Biochemist: A valine on a surface strand of the target meets the binder through both its backbone and its side chain. The target is a bacterial fluoroacetyl-CoA-specific thioesterase-like domain-containing protein, with this sequence: MELTDVKVGLQNVVTEEVTQEKTARAMGSGSLPVYATPAMTCLMEKAATETLESLVPEGWTTVGISLHVAHKAATPVGMKVRAEAEVTAVEGRKVTFTVRAFDDAEEIGVGTHERFAVQKEKFLSKAQAKH

The starting design is an 85-residue minibinder: GEEEEREALKDIKKILARIFEKRPPGSLFFLSYEFRRKKEGGVEEETFKFTFYLTPELKEALEKAKSFEEAKAAMRKAHEEYKRQ

Backbone model:
């Protein structure tokens, strides 16, 4: 299977608001009520996933296989954030992204992310076979 | 309300202006925008998802949009044009 419609330079932007449940304190990833690093990384991955979802064949999807990020600035509850994902390489079934996140004031995160195209049922069955 | 919609319009214009500045005309772009509105009894949220090419026509329509509804209509039109191709 080849990802012929996935081209370097494809981009997606997803937005959200920092709510109380998305803070480090609420998610258990830190003690402060600021936007959690795992929430930011989740939004970054969502941006990447949505870039690809309509471009893979029926019965296929992508799964994340790596994510490397720096969380560079704190964002308080109530502020809007966005994540941007851009395709930088396509290698067979593997797609590489640059991911970035912003609040209204500045870039708050940057990193790289890799996704791999898989058959939904086959991939899930393999995972489920562990038990 | 009206204040949330004005903020959404400004937000969309800021996001798309940055993208139009950095990307070649005709690039494919995906937007997933979360809109939150305060209502009696809580917060209502809606996510708008659009896929479109970054055309000069869309850029002009967004620059001229004077309401959140006009911006959504411009992006929806561009989305439908993408779907036909």
């Amino acid at each position: 299977m080849e990802l012929t419609d996935v081209k370097v330079g494809l981009q997606n932007v997803v937005t959200e608001e920092v709510t109380q449940e998305k803070t480090a304190r609420a998610m258990g990833s830190g003690s402060l009520p600021v936007y959690a690093t795992p929430a930011m990384t989740c939004l970054m991955e969502k941006a990447a996933t949505e870039t690809l979802e309509s471009l893979v064949p029926e019965g296929w999807t992508t799964v994340g296989i790596s994510l490397h990020v720096a969380h560079k600035a704190a964002t308080p509850v109530g502020m809007k954030v966005r994540a941007e994902a851009e395709v930088t390489a396509v290698e067979g079934r593997k797609v590489t992204f640059t991911v970035r996140a912003f609040d209204d004031a500045e870039e708050i995160g940057v990193g790289t992310h890799e996704r791999f195209a898989v058959q939904k049922e086959k991939f899930l069955s393999k995972a489920q076979a562990k038990h | 309300g009206e204040e949330e919609e004005r903020e959404a319009l400004k937000d969309i214009k800021k996001i798309l202006a940055r993208i139009f500045e950095k990307r070649p005309p005709g690039s494919l772009f995906f937007l997933s925008y979360e809109f939150r509105r305060k209502k009696e009894g809580g917060v209502e949220e809606e996510t708008f998802k659009f896929t479109f090419y970054l055309t000069p026509e869309l850029k002009e329509a967004l620059e001229k949009a004077k309401s959140f509804e006009e911006a959504k209509a411009a992006m929806r039109k561009a989305h439908e044009e993408y779907k036909r191709q």

How do they fit together?

Structural biologist: That valine is V13. The binder's first strand pairs with the target backbone at Q11, V13 and T15, while its first helix lies over target V13 and R82. All the structures and binding effects here come from computed models, not measurements.

Biochemist: What does D11→L do in that helix?

Structural biologist: Binder D11 forms a salt bridge with target K80, close to the like-charged D104. The variant is predicted to bind worse. Leucine only grazes target K80, R82 and D104, and binder K14 loses its hydrogen bond to D104. This charged patch probably offers a hydrocarbon little.

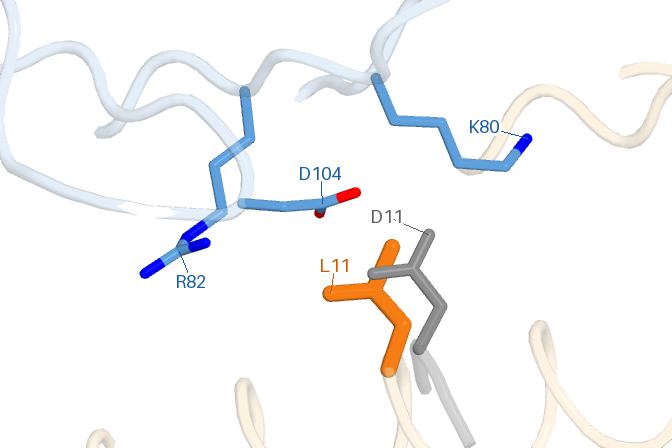
D11→L beside target K80, R82 and D104, with the old side chain gray, the new one orange and target residues blue. Throughout, dashed lines are the polar contacts of just the one model drawn; the description keeps to bonds found in a majority of the models.

Biochemist: And F52→M, on the binder's second strand?

Structural biologist: F52 has no consistent contact with the target. Predicted binding is improved, and this becomes the working design. Methionine makes no lasting contact either, but others shift, with binder L28 reaching target L55 and binder F29 reaching N12. The benefit may be indirect.

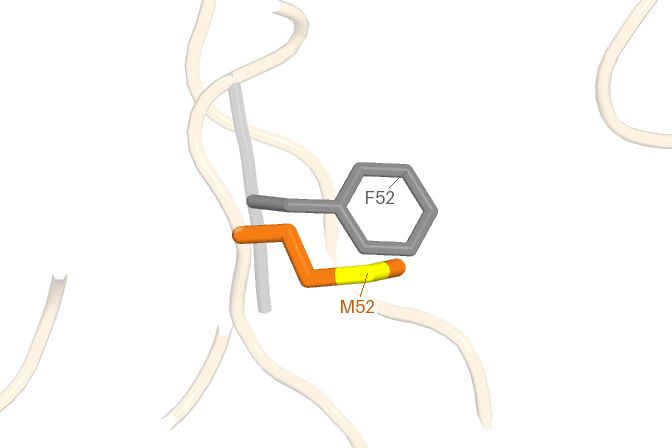
F52→M, with no target residue near enough to draw.

Biochemist: What about R36→A?

Structural biologist: R36, on the binder's first strand, rests against target E17 and forms a salt bridge with it. The variant scores far below the working design. It cannot be placed reliably on the target, which suggests that the charge pair anchors this end of the strand.

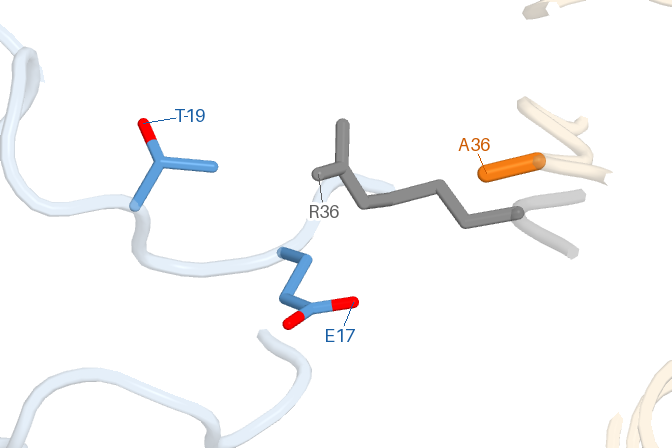
R36→A with target E17 and T19.

Biochemist: Back in the helix, how does R18→L fare?

Structural biologist: Binder R18 pairs with target E84 but sits near the positive R82. Predicted binding is essentially unchanged, and arginine stays. Leucine just brushes R82, so losing an attraction may be offset by relieving a repulsion.

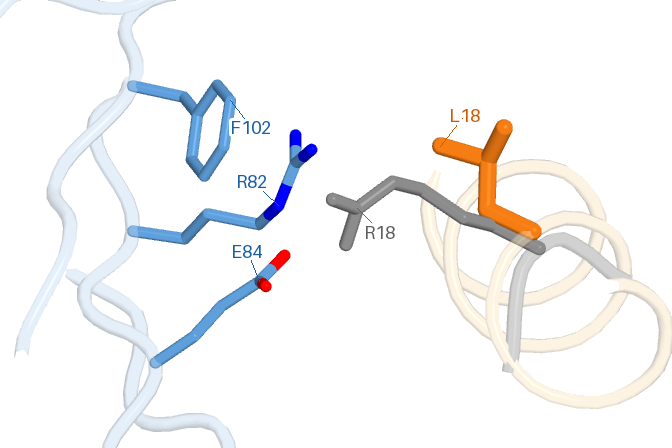
R18→L with target R82, E84 and F102.

Biochemist: What happens with F30→Q + E34→T on the pairing strand?

Structural biologist: Binder F30 lies against target N12 and E50, while binder E34 touches E16 and hydrogen-bonds to the E17 backbone. This is expected to be a weaker binder. Strand pairing survives and glutamine bonds to the E50 backbone, but threonine loses the E16 and E17 contacts. Either substitution could be responsible.

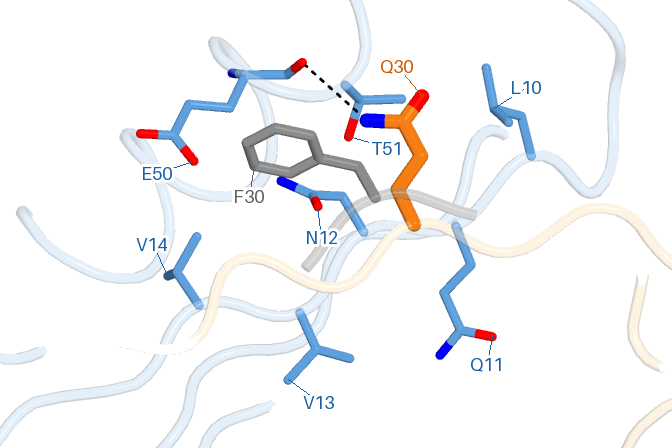
F30→Q with target L10, Q11, N12, V13, V14, E50 and T51.

Biochemist: And S32→I + R36→S?

Structural biologist: Binder S32 sits mid-strand against target V14, its backbone paired with V13 and T15, and R36 holds the salt bridge to target E17. Predicted binding is sharply reduced, and no dependable binding arrangement emerges. Losing arginine may be enough to explain that, as with R36→A, so isoleucine's effect is unknown.

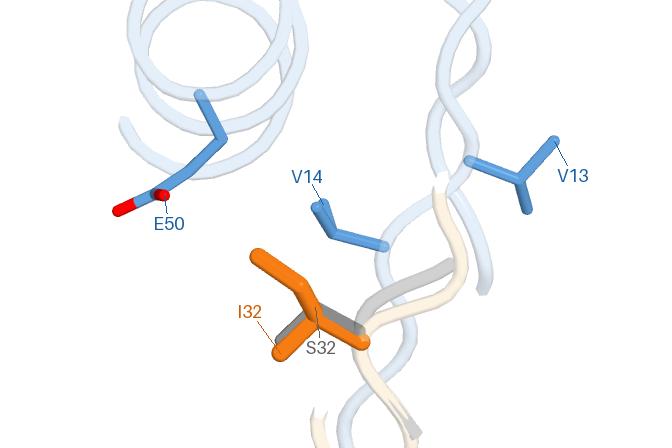
S32→I with target V13, V14 and E50.

Biochemist: What about S32→Y alone?

Structural biologist: That replaces the small serine beside target V14 with a large aromatic, and is predicted to be very damaging. Tyrosine keeps the pairing, reaches target E50 and hydrogen-bonds to K46, but binder L28 and F29 lose touch with target L55 and N12. The contacts don't readily explain so large a drop.

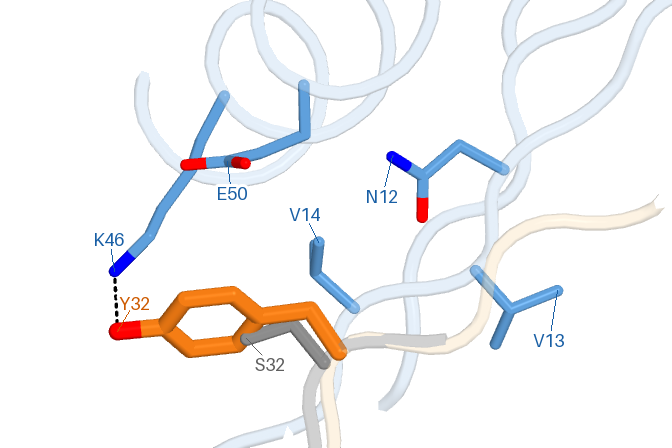
S32→Y with target N12, V13, V14, K46 and E50.

Biochemist: And S32→L, at the same spot beside target V14?

Structural biologist: It scores below the working design. Leucine preserves the pairing and adds contact with target E50, while binder L28 again leaves L55. Accommodating it may shift the strand unfavorably in this design.

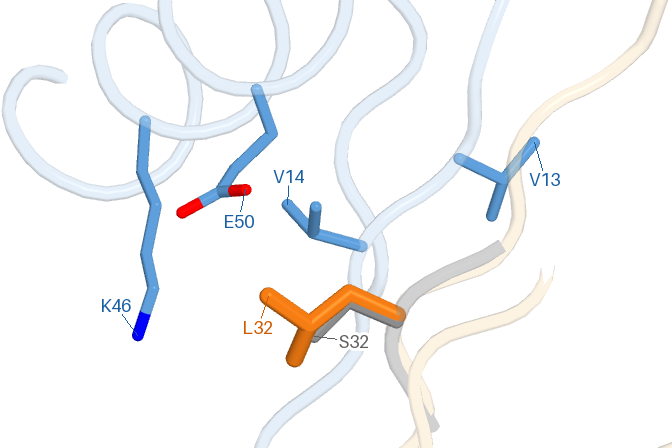
S32→L with target V13, V14, K46 and E50.

Biochemist: How does L28→F do?

Structural biologist: Binder L28, early in the strand, nestles against target L10 and L55. The variant is predicted to bind much worse. Phenylalanine retains only L10, and the salt bridge from binder D11 to target K80 also disappears. The rigid ring probably fits this hydrophobic spot less well than a branched chain.

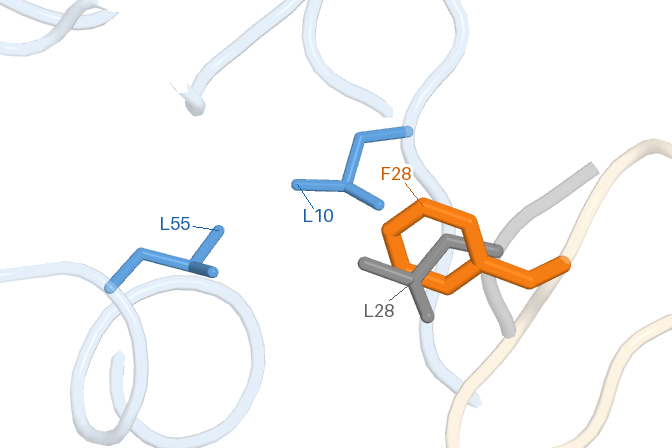
L28→F with target L10 and L55.

Biochemist: What comes of F30→H + S32→H?

Structural biologist: Binder F30 touches target N12 and E50, and S32 touches V14. Predicted binding is reduced. H32 gains a hydrogen bond to target E50, while H30 loses contact with that residue. A more polar position 30 may be costly, but the effects can't be separated.

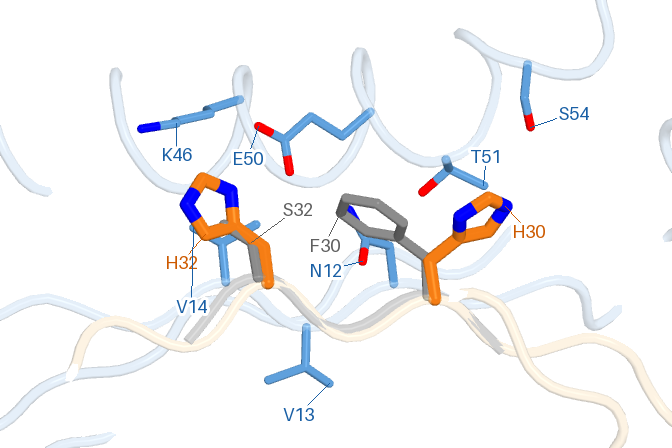
F30→H + S32→H with target N12, V13, V14, K46, E50, T51 and S54.

Biochemist: And I19→A + F30→M?

Structural biologist: I19, in the binder's helix, only skims target Q11, and F30 still meets N12 and E50. The pair is predicted to be advantageous, and both substitutions join the working design. Alanine makes no persistent contact, while methionine keeps the backbone pairing and settles against target L10, N12 and T51. Its flexible nonpolar chain may suit the space between the target's strand and helix, though neither substitution can be credited alone.

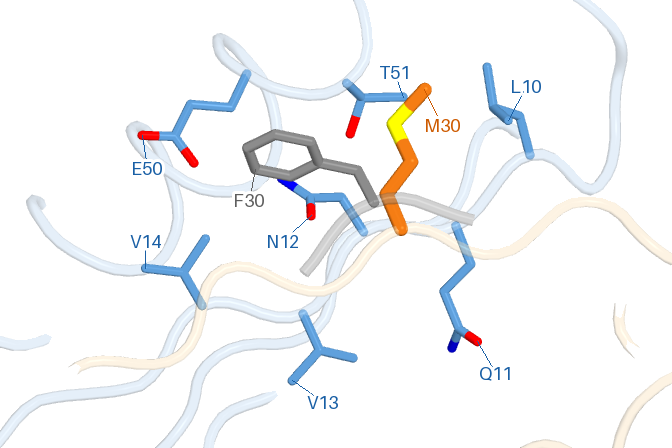
F30→M with target L10, Q11, N12, V13, V14, E50 and T51.

Biochemist: What does R6→K do?

Structural biologist: R6 lies early in the binder's helix, without a regular target partner. The variant scores about level with the working design, so R6 remains. Lysine keeps the charge and likewise stays out of the interface, which probably explains it.

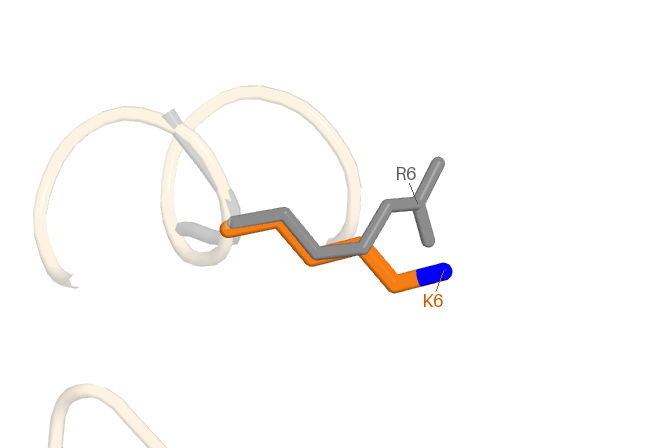
R6→K, with no target residue near enough to draw.

Biochemist: How about reversing a charge with D11→K?

Structural biologist: Binder D11 still pairs with target K80, near D104. The variant is expected to be a weaker binder. Lysine forms a salt bridge with D104 but lies against K80, which loses its hydrogen bond with binder Y33. Together with D11→L, this suggests that engaging K80 matters more than avoiding repulsion from D104.

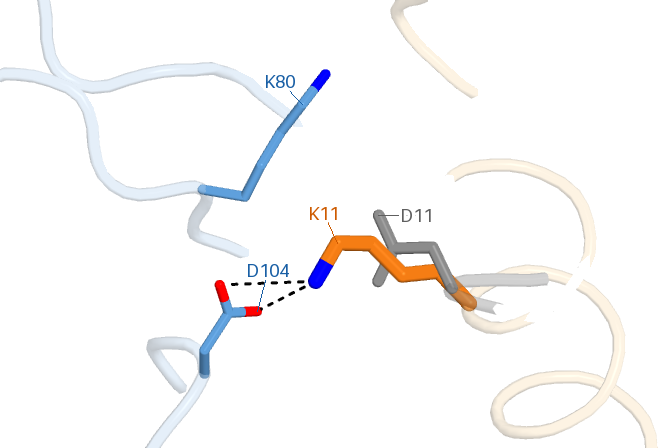
D11→K with target K80 and D104.

Biochemist: And L31→Y?

Structural biologist: L31, on the binder's pairing strand, leans on target V13. Predicted binding is greatly reduced. Tyrosine still touches V13, but binder E34 loses its hydrogen bond to the target E17 backbone. The larger ring may displace the strand, although the contact changes are small for such an effect.

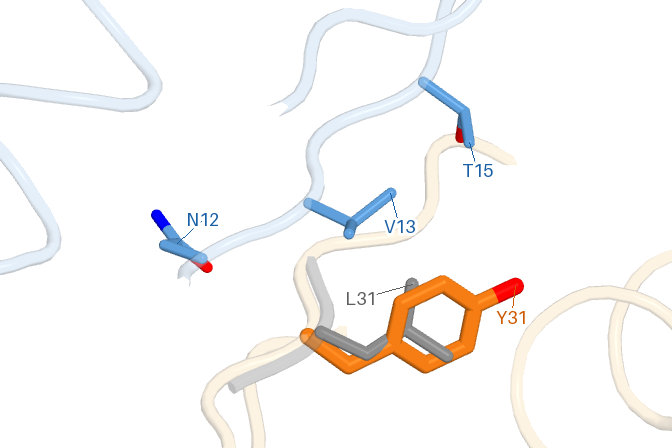
L31→Y with target N12, V13 and T15.

Biochemist: What about S32→F?

Structural biologist: Binder S32 still rests against target V14. Phenylalanine is predicted to be tolerated, with no clear gain, so serine stays. The ring adds contacts with target N12 and E50, perhaps balancing the loss of binder K49's salt bridge to E50. Size alone therefore can't explain this position, though tyrosine and leucine are judged in a design that still has I19 and F30.

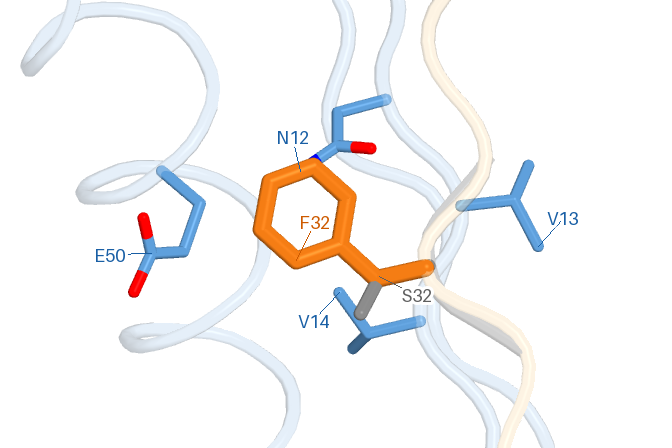
S32→F with target N12, V13, V14 and E50.

Biochemist: How does K14→E + M30→Q compare?

Structural biologist: K14, in the binder's helix, is near the like-charged target R82, and M30 touches target L10, N12 and T51. The variant is predicted to bind worse. Glutamate finds no stable partner, and glutamine keeps the pairing and N12 but loses L10 and T51. Lost nonpolar packing is a plausible cause, though K14→E may contribute.

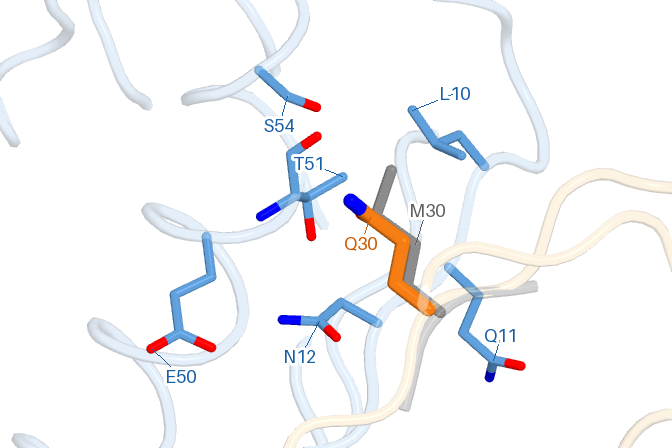
M30→Q with target L10, Q11, N12, E50, T51 and S54.

Biochemist: And F29→L?

Structural biologist: On the binder's strand, F29 covers target Q11 and V13. Predicted binding is about the same, and F29 is retained. Leucine touches only Q11, so the ring's contact with V13 seems dispensable.

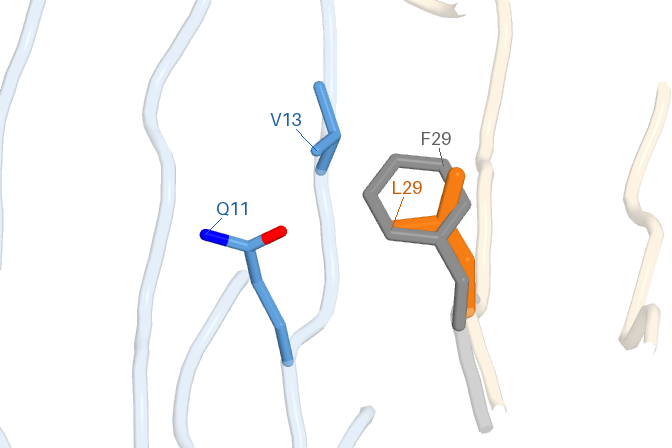
F29→L with target Q11 and V13.

Biochemist: What does R23→G do, in the loop between the binder's helix and strand?

Structural biologist: R23 hydrogen-bonds to the target G9 backbone and forms a salt bridge with E86. The variant scores above the working design and replaces it. Glycine has no lasting contact, but neighboring binder K22 gains a hydrogen bond to target Q11 and a salt bridge with E84. A more flexible loop may let that lysine move into place.

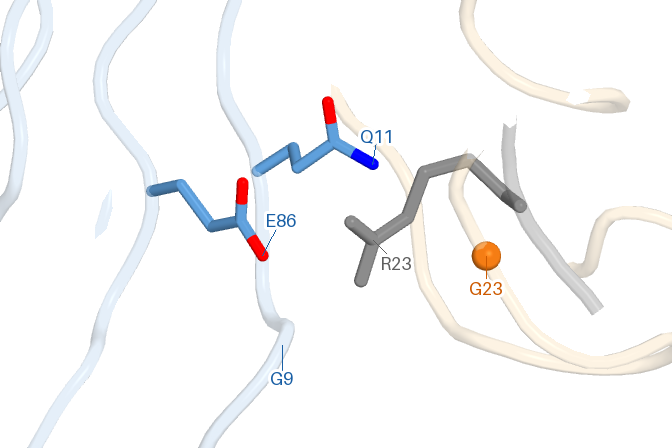
R23→G with target G9, Q11 and E86.

Biochemist: Which design is best overall?

Structural biologist: The one carrying I19→A + R23→G + F30→M + F52→M. It is predicted to bind far better than the start, and its interface is modelled with confidence. Its sequence is: GEEEEREALKDIKKILARAFEKGPPGSLFMLSYEFRRKKEGGVEEETFKFTMYLTPELKEALEKAKSFEEAKAAMRKAHEEYKRQ

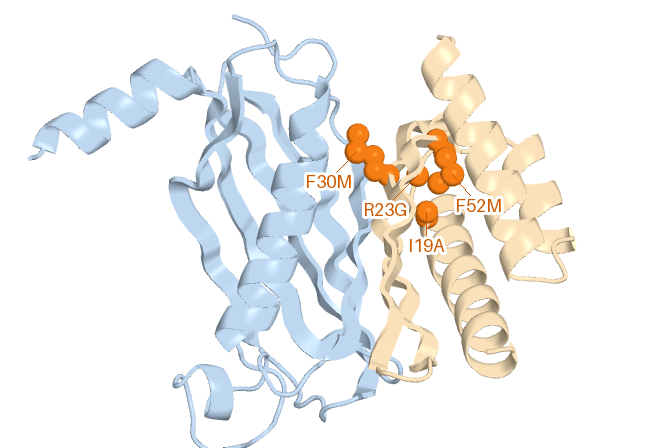
The final complex, with the target pale blue, the binder pale orange and side chains that differ from the start as orange spheres.

Biochemist: So what does this target want from a binder?

Structural biologist: The predictions favor a strand whose positions 30, 32 and 34 hydrogen-bond along target Q11, V13 and T15, with arginine at 36 to meet target E17. They favor leucine at binder 28 and 31, against target L10 and V13, and a nonpolar side chain at 30, methionine in the best design. Serine suffices at 32, and 29 accepts phenylalanine or leucine.

Around that strand, the best model matches charges: binder D11 with target K80, binder R18 and K22 with target E84, K22 also with E86, and binder K49 with target E50. Glycine at 23 and methionine at 52 are favored without steady contacts of their own.

The predictions argue against removing R36, replacing D11 with leucine or lysine, or putting aromatic rings at 28 or 31. Polar residues at 30 look unfavorable too, though they appear only alongside other substitutions. At 32, tyrosine and leucine add contacts yet reduce predicted binding, so touching more of the target is not by itself a reason to enlarge a side chain.